# Mutating a nanobody against a DUF411 domain

The target, a DUF411 domain-containing protein from Synechococcales: MTAYRTASCGCCKGWLDHLRANGFSVKDHVVADLEAVKSSLNVPGDLASCHTAKVAGFVIEGHVPAEAIDQLLRQRPAVVGIAVPGMPLGSPGMESSLRSESYTVYSFGRDGSRRTFLQIEA

The starting binder, a nanobody: QVQLVETGGGLVQAGGSLRLSCAASGNIDSILIMGWFRQAPGKQRELVAAISLLGGTDYADSVKGRFTISRDNTKGSVYLQMNSLKPEDTAVYYCAAIDEDSPYGEFSYWGRGTQVTVSS

In silico complex, binder last:
Amino acid sequence: MTAYRTASCGCCKGWLDHLRANGFSVKDHVVADLEAVKSSLNVPGDLASCHTAKVAGFVIEGHVPAEAIDQLLRQRPAVVGIAVPGMPLGSPGMESSLRSESYTVYSFGRDGSRRTFLQIEA
Amino acid sequence: QVQLVETGGGLVQAGGSLRLSCAASGNIDSILIMGWFRQAPGKQRELVAAISLLGGTDYADSVKGRFTISRDNTKGSVYLQMNSLKPEDTAVYYCAAIDEDSPYGEFSYWGRGTQVTVSS
């Protein structure tokens, strides 16, 4: 898996550690122009987050849990990728001892359509 | 690059069991999904079973309850335990893998296959 981030993204490192703990081999690429990477990978602007990754031809946007990536690879749906918009509290790399938020993993297609892929409960 | 080698095929009577093994070599750390496909004479190749890094499994309906896939991620090995074998299970069985560079989650690596023949 190849991950793209800016040098200033601290929570991205926590997400990378989560993936490695779940058996993913991740190459960490610090880039100057993350928006150019997102554009070239067809990431919708309203789903964009602080980092972007690519695995097996799929795009992984934001703090996506390893469980969701595993489900994507097993099902292999006709999508561009999956995304967690923003940085929900309790998502991988955003862990809090005080509270966690429920959040949605969305799938997205080339036409900009999005659908619920996986719902994560607090 | 990943190379896959199947072993354990053979001739067995209906109701019998076989265990197939697949050893991966090369860049095994890049492997995400391992699985078994089969192709009977005159039929299309079909997925039999697949297993992910996190241990999630998928089976063809025709083999559910009779076949079990398992994986050793440290060795890069995948296994297929085939119980209650039927003549319609007769096929060439292929080990296959998806790695991090496989397009759109397609199985990009294939073994040469091993023959399984189930006699009545």

Residues are numbered sequentially along each chain, not by an antibody scheme. The binder's CDR1 and CDR2 loops lie against target F24 and a helical surface carrying A66, D70, L73 and R74. CDR3 reaches target M1 and the loop at A56 and G57. All structures and binding changes here come from computational prediction, not measurement.

Step 1. The starting design is the current lead. Y104S shortens a CDR3 residue whose backbone hydrogen-bonds to that of target A56. According to the prediction, the mutation makes the binder no better or worse at holding the target. Serine only grazes target A56, G57 and F58, suggesting that the tyrosine ring contributes little. The lead is unchanged.

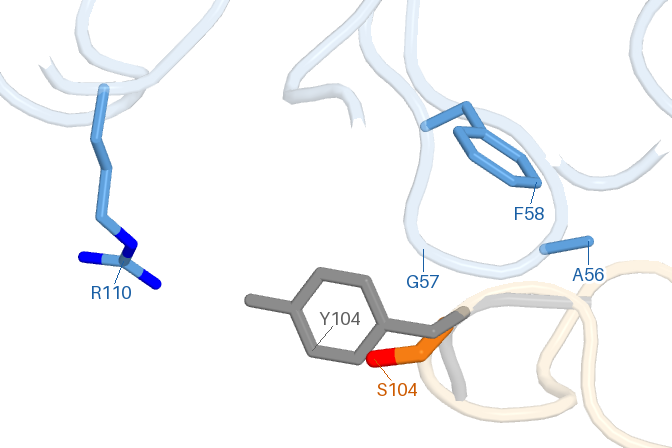
Y104S near target A56, G57 and F58, with the old side chain gray, the new one orange and target residues blue. Throughout, dashed lines are the polar contacts of just the one model drawn; the discussion ignores those that don't recur across predictions.

Step 2. L32Y and S52N are made together. L32, in CDR1, rests against target F24 and L73, while S52, in CDR2, hydrogen-bonds to target D70 and touches R74. For the binder carrying both, predicted association is strongly disfavored relative to the current lead. No reliable binding arrangement emerges. Either larger side chain might crowd the interface, and both mutations are dropped.

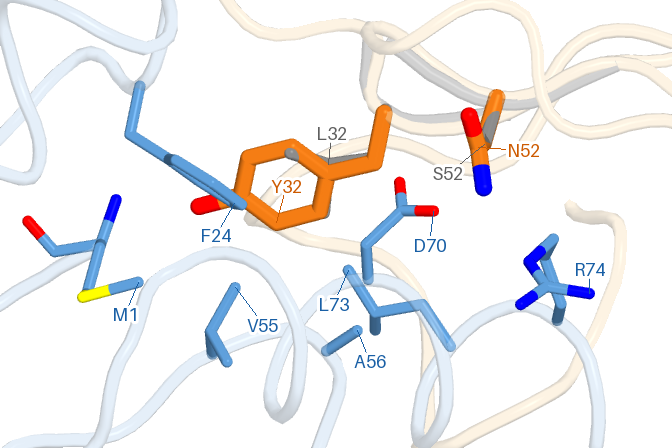
L32Y and S52N overlaid on the lead's pose, with target F24, D70, L73 and R74.

Step 3. Consider L54R, at a CDR2 leucine lying against target N22, A66 and D70. Relative to the current lead, predicted affinity is lowered. Arginine hydrogen-bonds to target N22 and contacts A66, E67 and D70, but forms no salt bridge. A compact nonpolar group probably covers this patch better, so leucine stays.

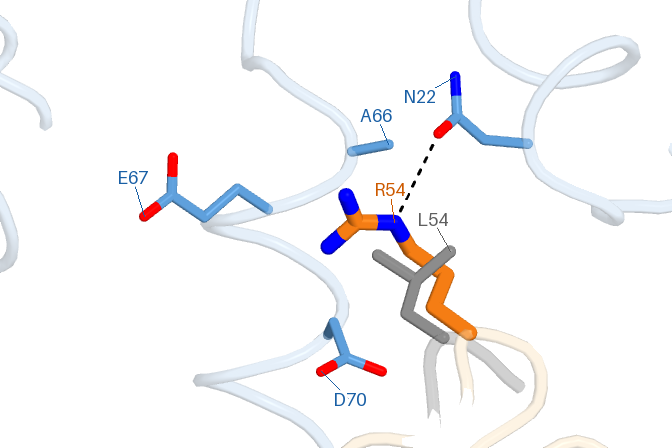
L54R with target N22, A66, E67 and D70.

Step 4. I98Q and Y104H both alter CDR3. I98 only brushes target A56 and R76, and Y104 has its backbone bond to A56. The binder with this pair is a stronger predicted hit and becomes the current lead. Q98 lies against target L73 and hydrogen-bonds to its backbone, while H104 makes only light contact. Binder I33 and T57 gain contacts with target R74, and binder G105 loses its bond to R76. The glutamine amide plausibly helps, but neither mutation is tested alone.

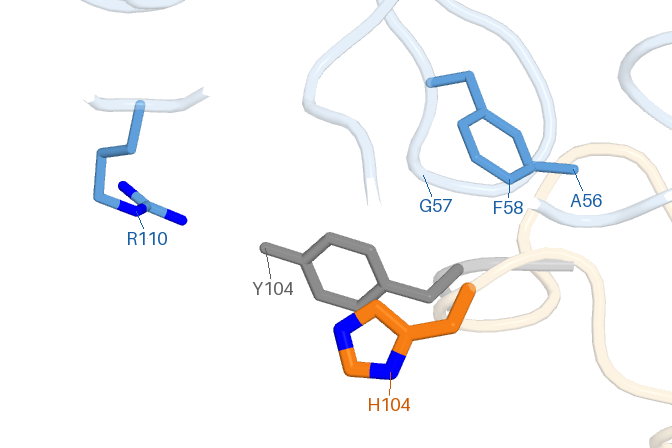
Y104H with target A56, G57 and F58.

Step 5. L32F puts an aromatic ring in place of the leucine, which now nestles among target F24, V55 and L73. It renders the binder far less potent at binding the target in the prediction, and is discarded. The complex cannot be placed with confidence. Phenylalanine is also hydrophobic, so size or shape is the likely difficulty.

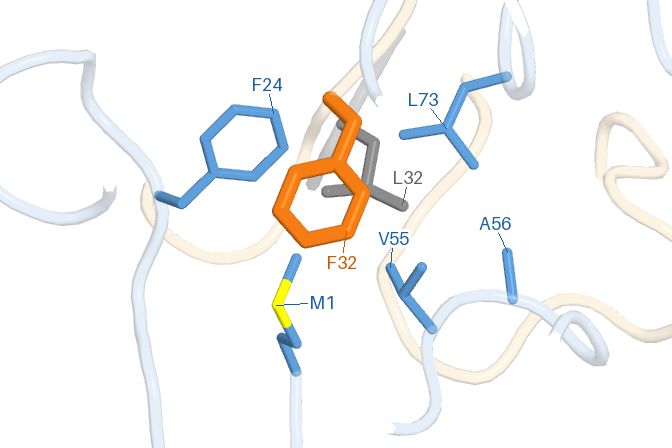
L32F with target F24, V55 and L73.

Step 6. E100D shortens a CDR3 acid that hydrogen-bonds to the backbone of target M1 and pairs backbone to backbone with A56. According to the prediction, it makes the binder better at holding the target, and it joins the current lead. Aspartate keeps the same bonds, so the contacts do not explain the gain. A shorter side chain may lose less freedom on binding.

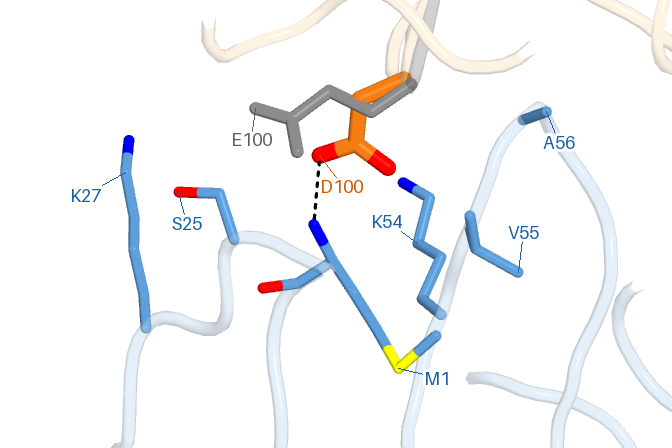
E100D with target M1, K27, K54 and A56.

Step 7. S102Q lengthens a CDR3 residue that by now only skims target A56 and G57. For the binder carrying it, modelled association is disfavored relative to the current lead. Glutamine is just as peripheral, and binder D100 even gains a hydrogen bond to the backbone of target A56, so the loss has no evident cause. Serine is retained.

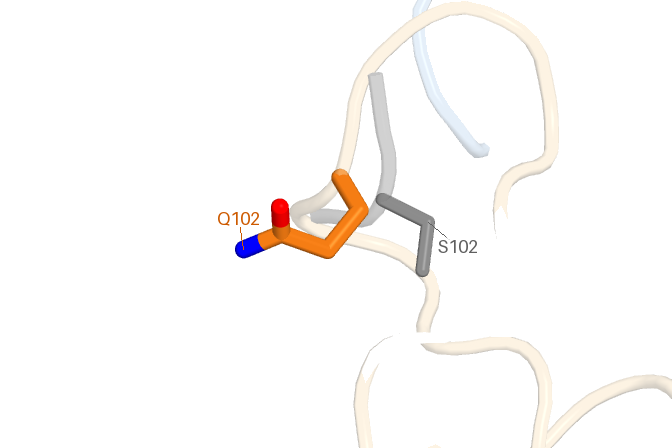
S102Q, with no target residue close enough to be drawn.

Step 8. Consider G56H, at a CDR2 glycine that scarcely reaches target R74. Relative to the current lead, predicted affinity is raised, and the mutation is carried forward. Histidine lies against target E67 and R74 and hydrogen-bonds to E67. Binder L54 gains a backbone bond to target D70, while binder D58 loses its salt bridge to R74. A polar ring filling unused space appears to outweigh that loss.

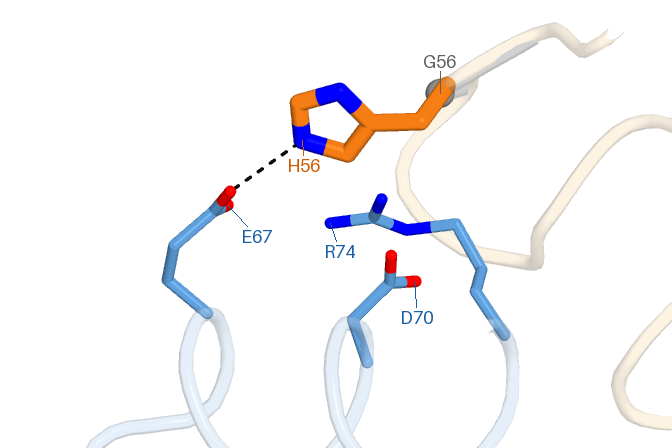
G56H with target E67, D70 and R74.

Step 9. E106P replaces a CDR3 glutamate in slight contact with target R76. The binder with proline is a weaker predicted hit than the current lead and is set aside. Proline rests against target R76, but binder Q98 loses its hold on L73, and a backbone bond that H104 has by now formed with target A56 disappears. Proline's constrained backbone probably distorts the loop.

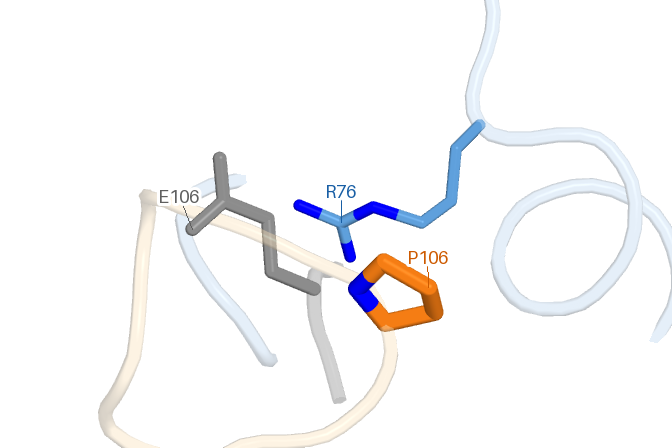
E106P with target R76.

Step 10. L32E and D100L exchange chemistries: an acid replaces the leucine among target F24, V55 and L73, and leucine replaces the acid bonded to M1 and A56. Together they render the binder far less potent at binding in the model, and neither is kept. No credible pose results. Burying a charge and removing a hydrogen-bond acceptor could each be responsible.

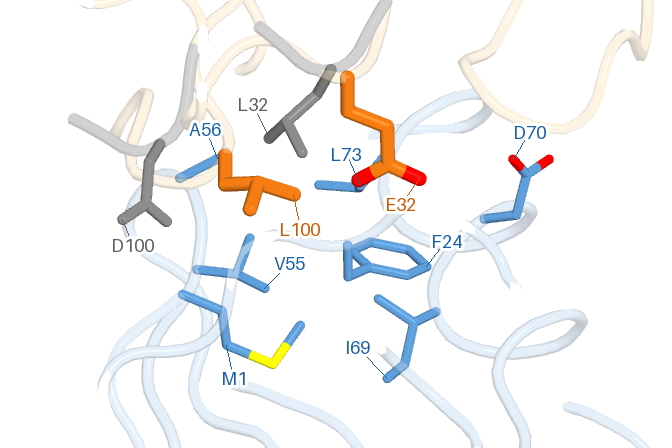
L32E and D100L overlaid on the lead's pose, with target M1, F24, V55, A56 and L73.

Step 11. D100K reverses the charge of the residue bonded to target M1 and A56. According to the prediction, it makes the binder much worse at holding the target, so aspartate stays. The model finds no dependable arrangement. Lysine's side chain cannot accept a hydrogen bond, and nearby target K27 and K54 may repel it.

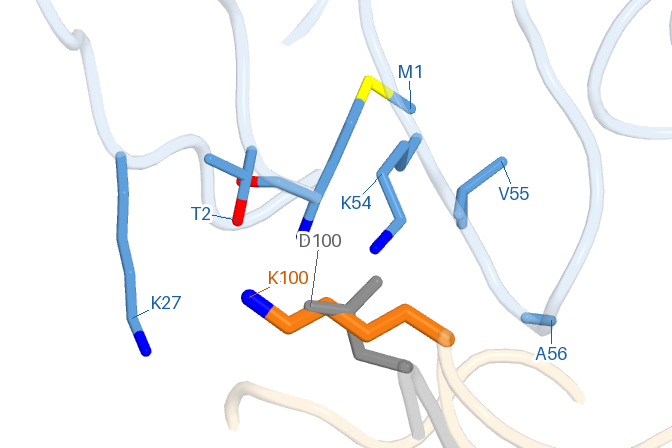
D100K overlaid on the lead's pose, with target M1, K27, K54 and A56.

Step 12. E106D shortens the glutamate at the fringe of target R76. For the binder carrying it, predicted association is on par with the current lead, which stands. Aspartate forms a salt bridge with target R76, but an ion pair at the edge of an interface competes with water and may add little.

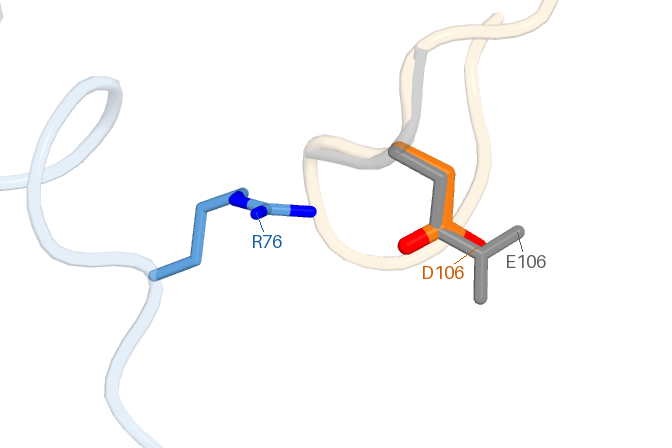
E106D with target R76.

Step 13. Consider D100V with S102W, replacing the aspartate bonded to target M1 and A56 and the serine skimming A56 and G57. Relative to the current lead, predicted affinity is greatly lowered, and both are dropped. Valine keeps the backbone bond to target A56 and touches M1 without hydrogen-bonding to it. Tryptophan adds almost no contact, though binder D29 now meets target S25. The lost bond may matter, but either mutation could account for the decline.

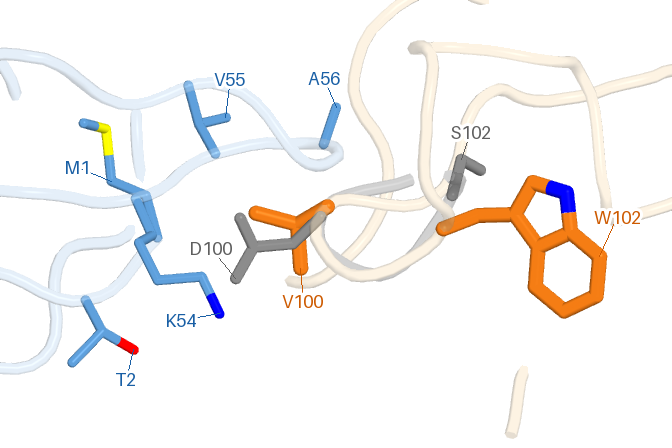
D100V and S102W with target M1, K54, V55 and A56.

Step 14. S52E places an acid where serine hydrogen-bonds to target D70 and touches R74. The binder with this mutation is a far weaker predicted hit than the current lead, so serine remains. Its position on the target becomes uncertain. Glutamate is probably too long here, and it puts negative charge beside target D70.

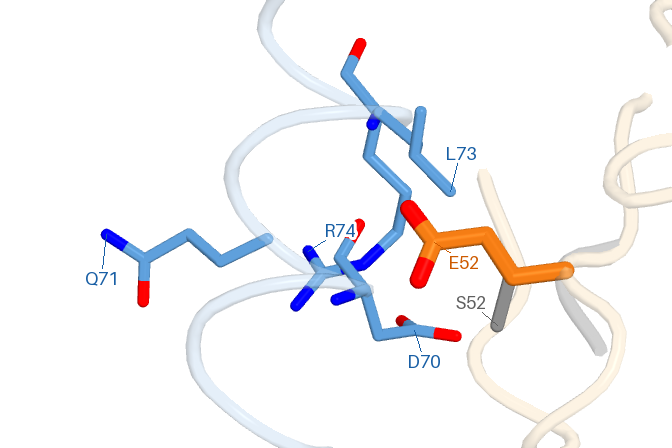
S52E overlaid on the lead's pose, with target D70, L73 and R74.

Step 15. L32T puts a smaller, polar residue at the leucine's site among target F24, V55 and L73. It renders the binder less potent at binding in the prediction, and is not adopted. Threonine reaches only target L73, against which binder Q98 no longer packs. It seems to underfill a hydrophobic site that leucine fits well.

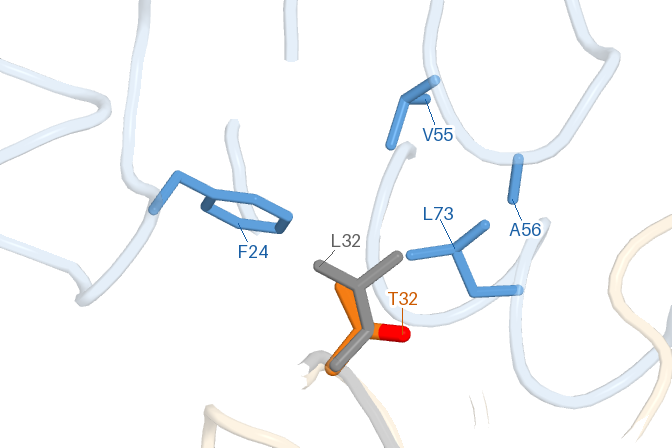
L32T with target F24, V55 and L73.

The best design is the lead from step 8, carrying G56H, I98Q, E100D and Y104H. It has a confidently modelled interface and is predicted to bind far better than the start.

Its sequence: QVQLVETGGGLVQAGGSLRLSCAASGNIDSILIMGWFRQAPGKQRELVAAISLLGHTDYADSVKGRFTISRDNTKGSVYLQMNSLKPEDTAVYYCAAQDDDSPHGEFSYWGRGTQVTVSS

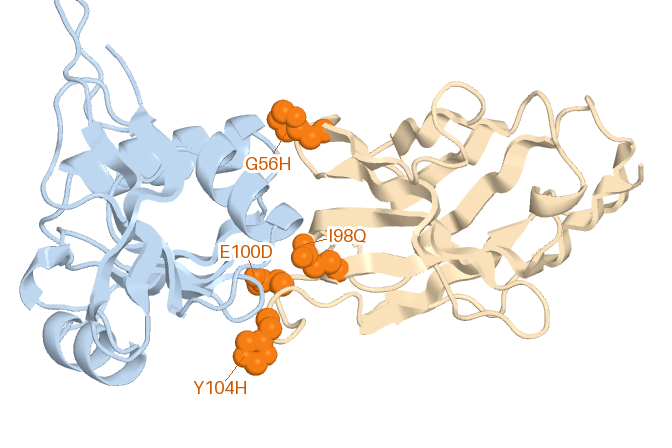
The final complex, with the target pale blue, the binder pale orange and the side chains that differ from the start as orange spheres.

The predictions favor a medium-sized aliphatic side chain, leucine, at binder position 32, facing target F24, V55 and L73. Binder I33 and L53 extend this nonpolar contact. Along the target helix, they favor a small hydrogen-bond donor at binder position 52 for D70, leucine at 54 over A66, and histidine at 56 between E67 and R74.

In CDR3, they favor a short acid at 100 for the backbone of target M1, and a loop shape that lets binder residues 100, 104 and 105 bond to the backbone of target A56. Glutamine at 98 reaches the backbone of target L73, though its benefit is seen only together with H104.

The modelled results argue against aromatic or undersized residues at binder position 32, glutamate at 52, arginine at 54, lysine at 100, glutamine at 102 and proline at 106. An added hydrogen bond or salt bridge does not by itself ensure better predicted binding.